Mutational analysis of a nanobody against an AsnC family regulator

The site posed a problem of mixed chemistry: a helical surface on which aromatic and aliphatic side chains lay among acidic and basic ones, next to the edge of a strand. A binder had to cover the nonpolar groups without burying unpartnered charges. The target was an AsnC family transcriptional regulator from Rhodobacterales, possibly a single domain of it. All structures were computed, and every statement about binding came from a prediction of the interface rather than a measurement.

Target sequence: MQCVFIQLQCEIGKTYDVAEAIVFREFHSEIYSTSGNFDLLIKAYVPDGDDIGRFVDVNLSGIDGIVRSYTTLTFKAF

Starting nanobody: QVQLVESVGGLVQPGDSLRLSCAASGPGVSRYSMAWFRQVPGKEREFVSHINWNGKTDYADSVEGRFTISRDSAKRTVYLQMNTLAPEDTAAYYCAAFQLKVDGNPIGKADESWGQGTLVTVSS

Backbone model:
Amino acid sequence: MQCVFIQLQCEIGKTYDVAEAIVFREFHSEIYSTSGNFDLLIKAYVPDGDDIGRFVDVNLSGIDGIVRSYTTLTFKAF
Amino acid sequence: QVQLVESVGGLVQPGDSLRLSCAASGPGVSRYSMAWFRQVPGKEREFVSHINWNGKTDYADSVEGRFTISRDSAKRTVYLQMNTLAPEDTAAYYCAAFQLKVDGNPIGKADESWGQGTLVTVSS
Repeated sequence: MQCVFIQLQCEIGKTYDVAEAIVFREFHSEIYSTSGNFDLLIKAYVPDGDDIGRFVDVNLSGIDGIVRSYTTLTFKAF
Repeated sequence: QVQLVESVGGLVQPGDSLRLSCAASGPGVSRYSMAWFRQVPGKEREFVSHINWNGKTDYADSVEGRFTISRDSAKRTVYLQMNTLAPEDTAAYYCAAFQLKVDGNPIGKADESWGQGTLVTVSS
């Protein structure tokens, strides 16, 4: 499993609707509301051998209210 | 916490339609978002669709355009209209209800409830 963090910028007024869609889709390990340039932070585990970009794309596809996403890969947990 | 009772599923042929219902009871049921999931034995459960408390809907890519989630005006019953059914839609279908838990970190589920599941079989 590869740990990734996905940050989402949401349309004004849609952050909780987006968070709810993600919680129902159940691809996340944890999800947080955040301050700053992004509204949501998602921790997820991608199966080894899977395309990370496609995993993110498939699991976010069709959710209304996402302006942009940014995925951070991890190399090692300390 | 709400209680959920699904309708009886069915055996249908490819191309057929079927409508599932899920009756919810309990305090505050109108404030819950409701959803359908499905599970093939030996696989992880799969999100199908949800409808939130204000009527906004979401669908998995695999069912969008074929399935429609709806909720009655009293918000006690959620429906799944399944059109153009195919053998890959064969699964146990589960109704679920919960609220987002946003009063702490991380965001999670509160008052989560599940139906017992109902089998839908589309002949191959």

Residues were numbered sequentially along each chain, not by an antibody scheme. Each design was made from, and compared with, the best one so far, termed the incumbent.

Design 1. Mutating S to G at position 33 in CDR1 and K to V at position 109 in CDR3 improved predicted binding. Binder S33 had hydrogen-bonded to target E20 and rested on F24, while binder K109 had lain against target V23 and formed a salt bridge with E26. Both replacements only grazed the target. Binder N105 gained a hydrogen bond to the backbone of target S33, and binder I107 lost its packing on target Y32 and S33. These contacts did not readily explain the gain, and neither mutation could be credited alone. Both were carried forward.

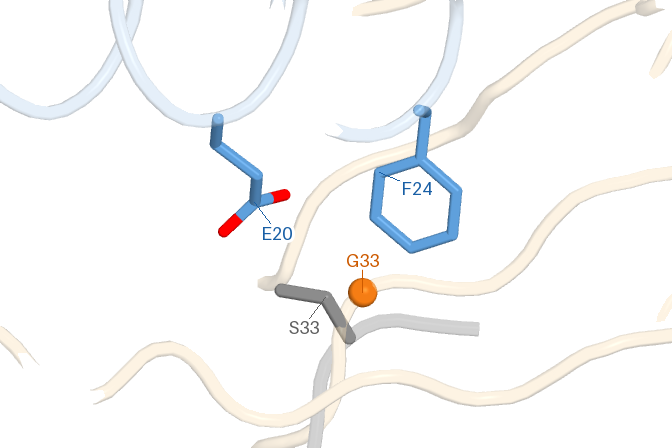
S to G at position 33 beside target E20 and F24, with the old side chain in gray, the new in orange and target residues in blue. The close-ups each come from a single predicted structure, whose polar contacts are dashed; only those that persist from model to model count as bonds in the text.

Design 2. Given H to R at position 50 in CDR2 and F to N at position 98 in CDR3, predicted binding dropped sharply. Binder H50 had hydrogen-bonded to target E20, and both original rings had packed against target F24. The variant could not be placed reliably. Disrupting the enclosure of F24 was a plausible cause, although the two mutations could not be separated.

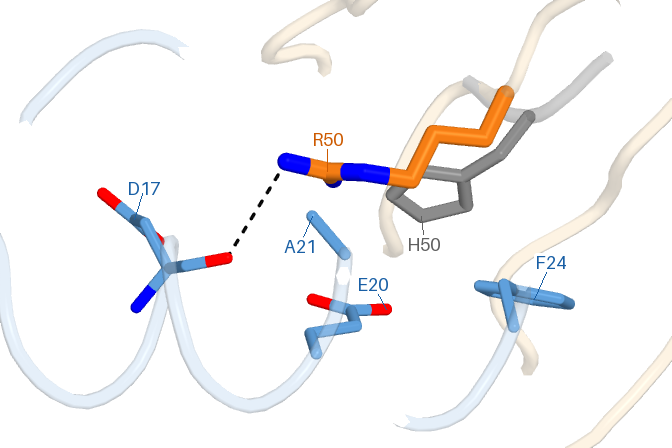
H to R at position 50, with target D17, E20, A21 and F24.

Design 3. With G to Y at position 33, the binder was predicted to underperform the incumbent by a wide margin. Where glycine had made little contact, tyrosine packed on target E20 and F24 and hydrogen-bonded to E20. However, binder H50 lost its hold on E20, and binder K56 lost its salt bridge to target D64. The large ring apparently made its contacts at its neighbors' expense, which a new contact between binder D61 and target S61 did not offset.

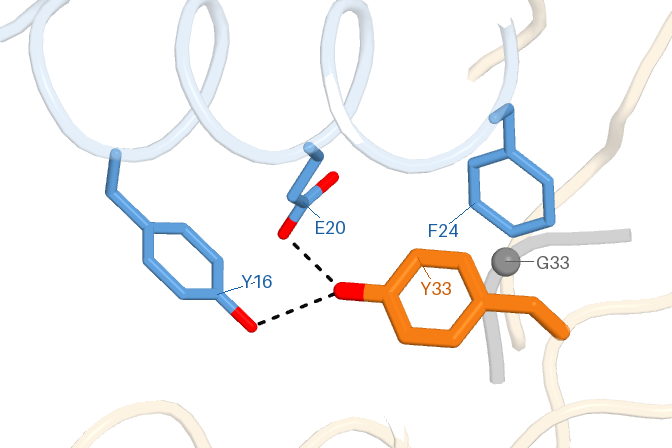
G to Y at position 33, with target Y16, E20 and F24.

Design 4. Changing A to I at position 35 in CDR1 resulted in a large predicted loss of binding. The alanine methyl group had sat against target F24, and with isoleucine no dependable complex emerged. A branched side chain probably filled space that the target ring needed.

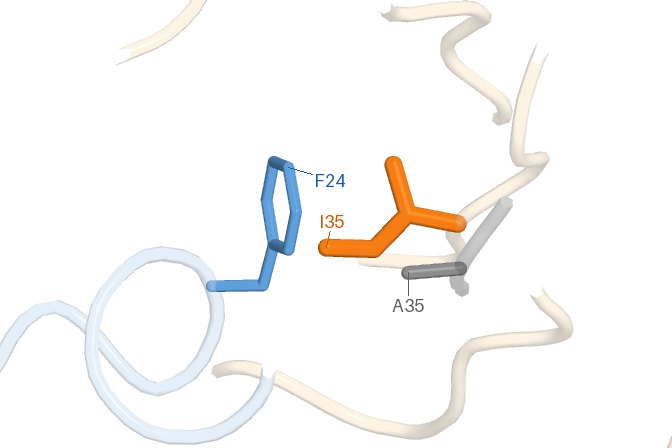
A to I at position 35, with target F24.

Design 5. Given F to Y at position 98, expected binding fell steeply. The tyrosine kept phenylalanine's packing on target F24 and added packing and a hydrogen bond to E20. New contacts also appeared elsewhere, including a hydrogen bond from binder N52 to E20. Yet binder H50 lost its bond to E20, while binder F37 and L100 lost contact with target E26 and V23, respectively. As in design 3, a new partner for E20 seemed to displace a more useful one.

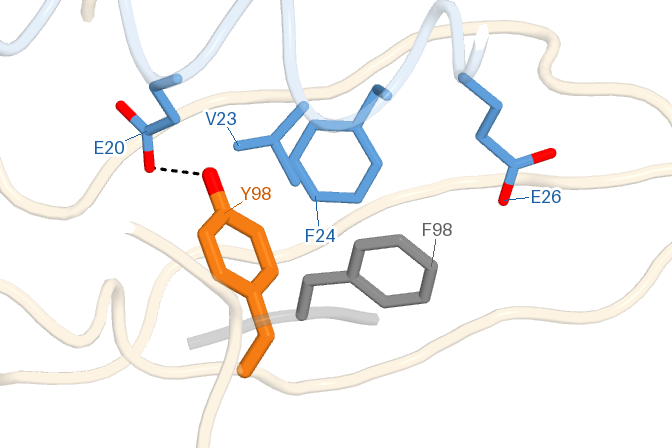
F to Y at position 98, with target E20, V23, F24 and E26.

Design 6. Assessed with L to G at position 100 in CDR3, the binder ranked far below the incumbent in predicted binding. The leucine had covered target A19, E20 and V23, and the glycine variant had no well-defined binding mode. Removing the side chain presumably uncovered this helical patch and may have loosened the loop.

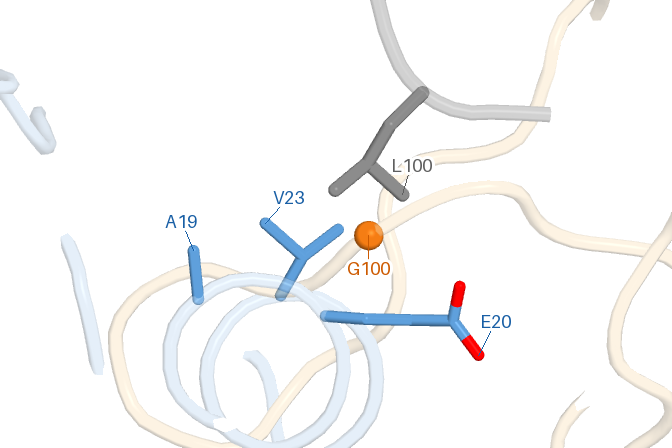
L to G at position 100, laid onto the earlier design's pose, with target A19, E20 and V23.

Design 7. Mutating D to N at position 58 in CDR2 brought an improvement in predicted binding. A salt bridge to target R25 became a hydrogen bond to the same residue. The neutral amide may have been less costly to remove from water, or better tolerated by a target surface rich in acidic residues. This design became the incumbent.

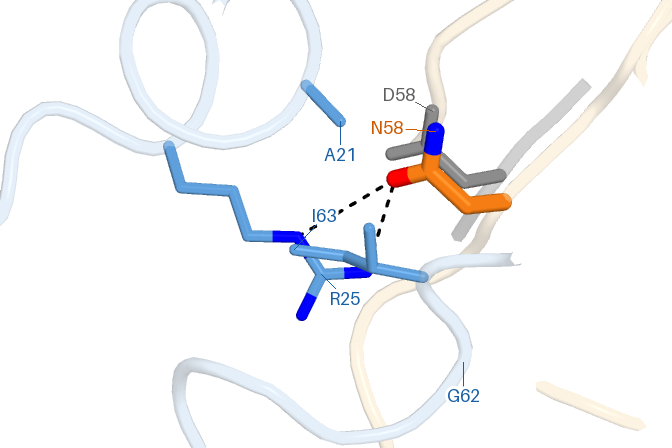
D to N at position 58, with target A21, R25, G62 and I63.

Design 8. With G to I at position 33 and N to M at position 58, computed binding declined severely. Binder G33 had only skimmed target E20 and F24, and binder N58 had hydrogen-bonded to target R25. The variant's orientation was uncertain. Crowding at position 33, loss of the polar partner for R25, or both could have been responsible.

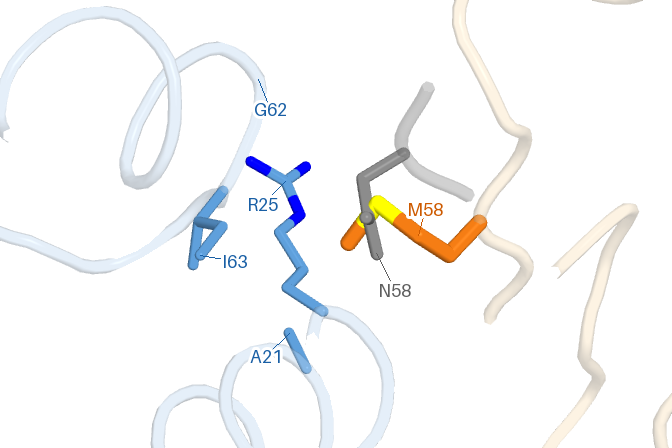
N to M at position 58, with target A21, R25, G62 and I63.

Design 9. The binder carrying G to H at position 33 was predicted to perform far worse than the incumbent. A ring replaced the glycine bordering target E20 and F24, and no credible complex was obtained. Together with the tyrosine result, this suggested that the position had little room even for a side chain able to hydrogen-bond.

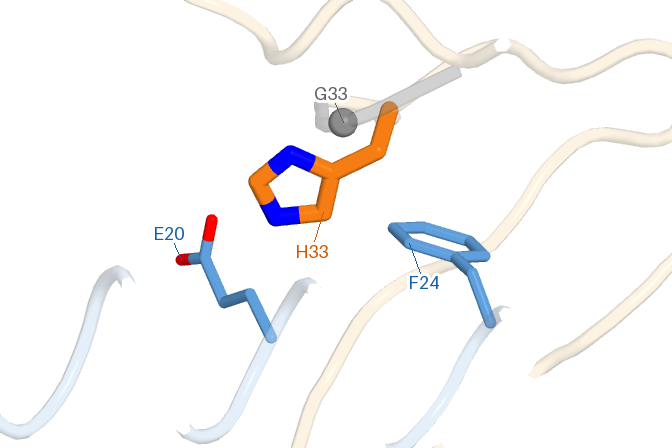
G to H at position 33, with target E20 and F24.

Design 10. Changing A to V at position 96, at the base of CDR3, led to a large loss of predicted binding. The alanine had made only marginal contact with target F24, and the valine variant could not be positioned with confidence. Direct contacts did not explain the result; the added bulk may have disturbed the nanobody's own packing.

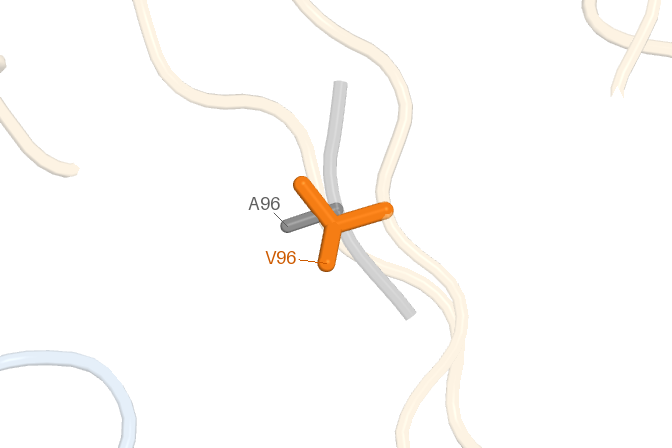
A to V at position 96, with no target residue near enough to be drawn.

Design 11. Given F to P at position 98, modelled binding dropped greatly. The phenylalanine had lain against target F24, whereas the proline variant yielded no trustworthy arrangement. Proline has little reach and restricts the backbone, so it may have both uncovered F24 and distorted CDR3.

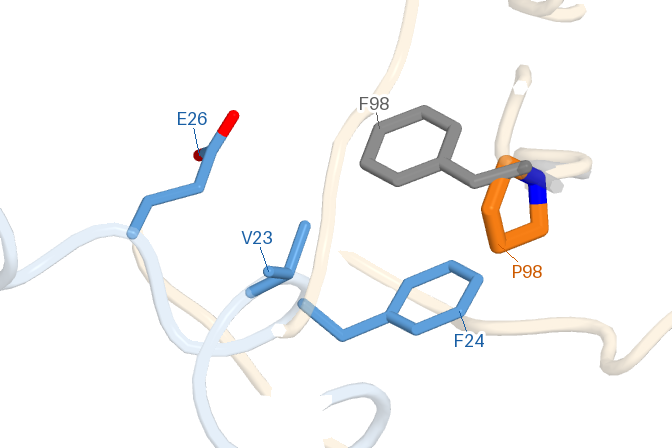
F to P at position 98, laid onto the earlier design's pose, with target V23, F24 and E26.

Design 12. Assessed with P to D at position 106 and I to V at position 107, both in CDR3, the binder fell well short of the incumbent in the prediction. Binder P106 had rested on target Y32, and binder I107 had packed on target I31 and paired with its backbone. The new complex was poorly determined. An acid near target E30 or a shorter side chain against I31 might have unsettled this strand contact, but neither was tested alone.

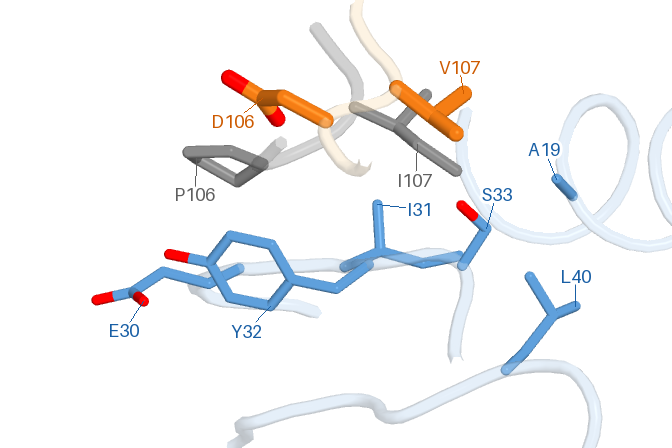
P to D at position 106 and I to V at position 107, with target A19, E30, I31, Y32, S33 and L40.

Design 13. Mutating A to F at position 97 in CDR3 produced a major predicted loss of binding. Like its neighbor at position 96, the alanine had scarcely reached target F24, and the variant gave no reliable binding geometry. The effect was probably indirect, perhaps through crowding at the base of the loop.

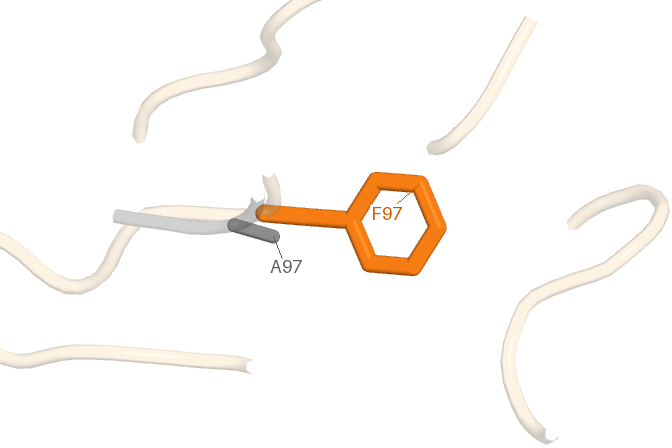
A to F at position 97, with no target residue near enough to be drawn.

Design 14. With T to R at position 57 in CDR2 and L to I at position 100, predicted binding fell markedly. Binder T57 had only brushed target G62, whereas binder L100 had spanned target Y16, A19, E20 and V23. The variant's placement remained unresolved. Isoleucine branches closer to the backbone and may have fitted the helix less well, but the arginine could also have been the cause.

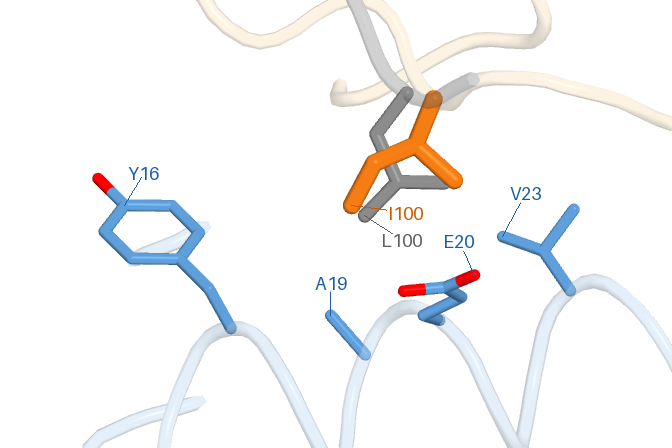
L to I at position 100, with target Y16, A19, E20 and V23.

Design 15. With L to E at position 100, the binder was expected to underperform the incumbent substantially. No convincing complex remained once leucine's cover over target Y16, A19, E20 and V23 was exchanged for an acid. A carboxylate was probably ill suited both to the nonpolar surface and to the like charge of E20.

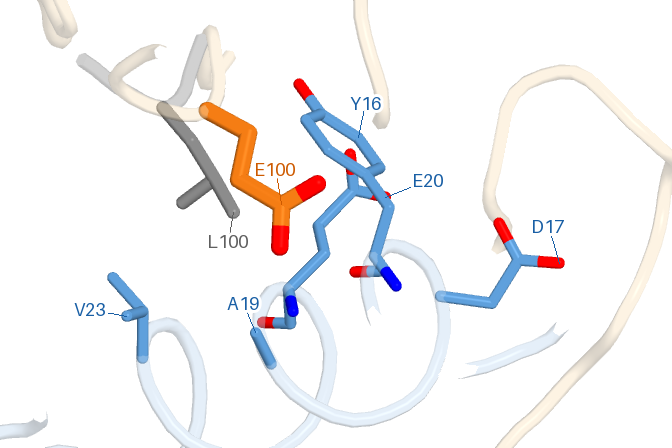
L to E at position 100, laid onto the earlier design's pose, with target Y16, D17, A19, E20 and V23.

Design 16. Changing H to Q at position 50 caused a large loss of computed binding. The histidine had hydrogen-bonded to target E20 while packing on E20, A21 and F24, and the glutamine variant could not be docked reliably. Because glutamine can also donate hydrogen bonds, the compact, flat shape of the histidine ring appeared to matter as well.

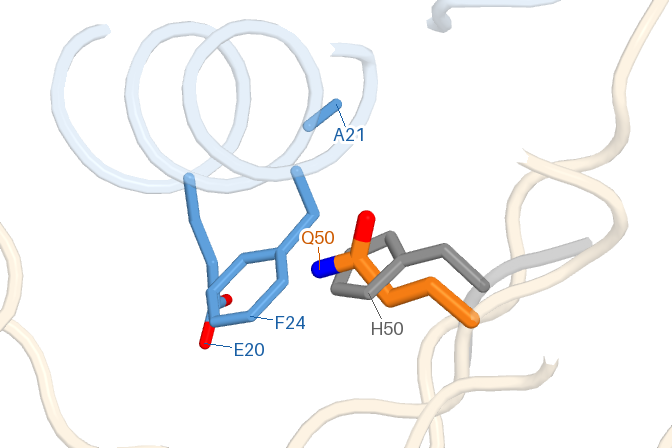
H to Q at position 50, with target E20, A21 and F24.

Design 17. Given F to R at position 98, predicted binding rose. Arginine preserved the packing on target F24, hydrogen-bonded to the backbone of V23, and reached E26 to pack against it and form a salt bridge. Binder N52 also gained a hydrogen bond to target D17. The long side chain seemed to supply both nonpolar cover and a complementary charge and, unlike tyrosine, left the bond between binder H50 and target E20 intact. The mutation was carried forward.

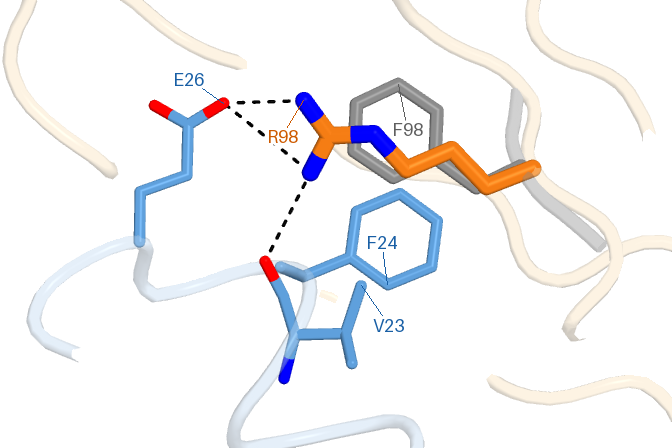
F to R at position 98, with target V23, F24 and E26.

Design 18. Assessed with P to R at position 106, the binder was predicted to perform about like the incumbent. Arginine kept proline's contact with target Y32 and added packing on E30. Binder N105 exchanged its hydrogen bond to the backbone of target S33 for a backbone-to-backbone one, but lost contact with Y32, and binder V102 left target Y16. Gains and losses apparently balanced, and the incumbent was retained.

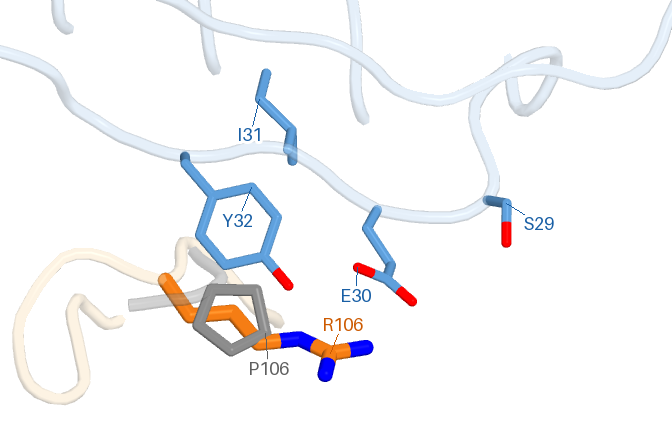
P to R at position 106, with target S29, E30, I31 and Y32.

Design 17 was the best overall, with a confidently modelled interface and far better predicted binding than the starting nanobody. It combined S to G at position 33, D to N at position 58, F to R at position 98 and K to V at position 109.

Final nanobody: QVQLVESVGGLVQPGDSLRLSCAASGPGVSRYGMAWFRQVPGKEREFVSHINWNGKTNYADSVEGRFTISRDSAKRTVYLQMNTLAPEDTAAYYCAARQLKVDGNPIGVADESWGQGTLVTVSS

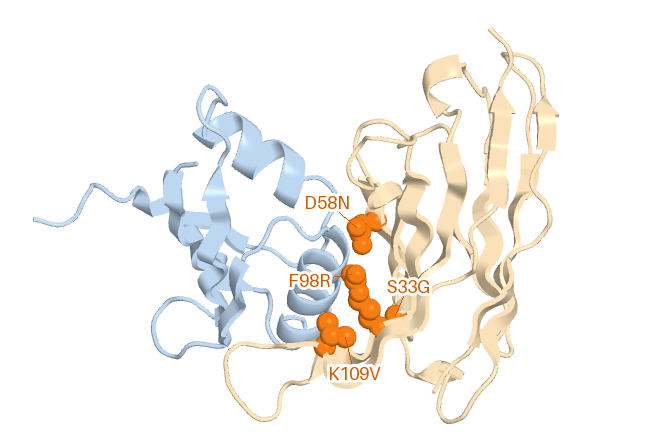
The final complex, with the target in pale blue, the binder in pale orange and side chains that differ from the start as orange spheres.

The predictions favored a close-fitting pocket around target F24, lined by binder A35, F37, F47, H50 and R98. They favored histidine at position 50 as the partner of target E20, leucine at position 100 over the helical patch from Y16 to V23, and a neutral amide at position 58 for R25. At position 98, arginine was preferred, covering F24 while joining binder R45 in pairing with target E26. Binder residues 105 to 107 held the target's strand edge through packing and hydrogen bonds to its backbone, with proline or arginine acceptable at position 106.

The predictions disfavored bulky side chains at binder positions 33, 35, 96 and 97, glycine or an acid at position 100, glutamine at position 50, proline at position 98, and tyrosines that competed with H50 for target E20. Across the site, they favored preserving the fit around F24 and E20 over simply adding contacts.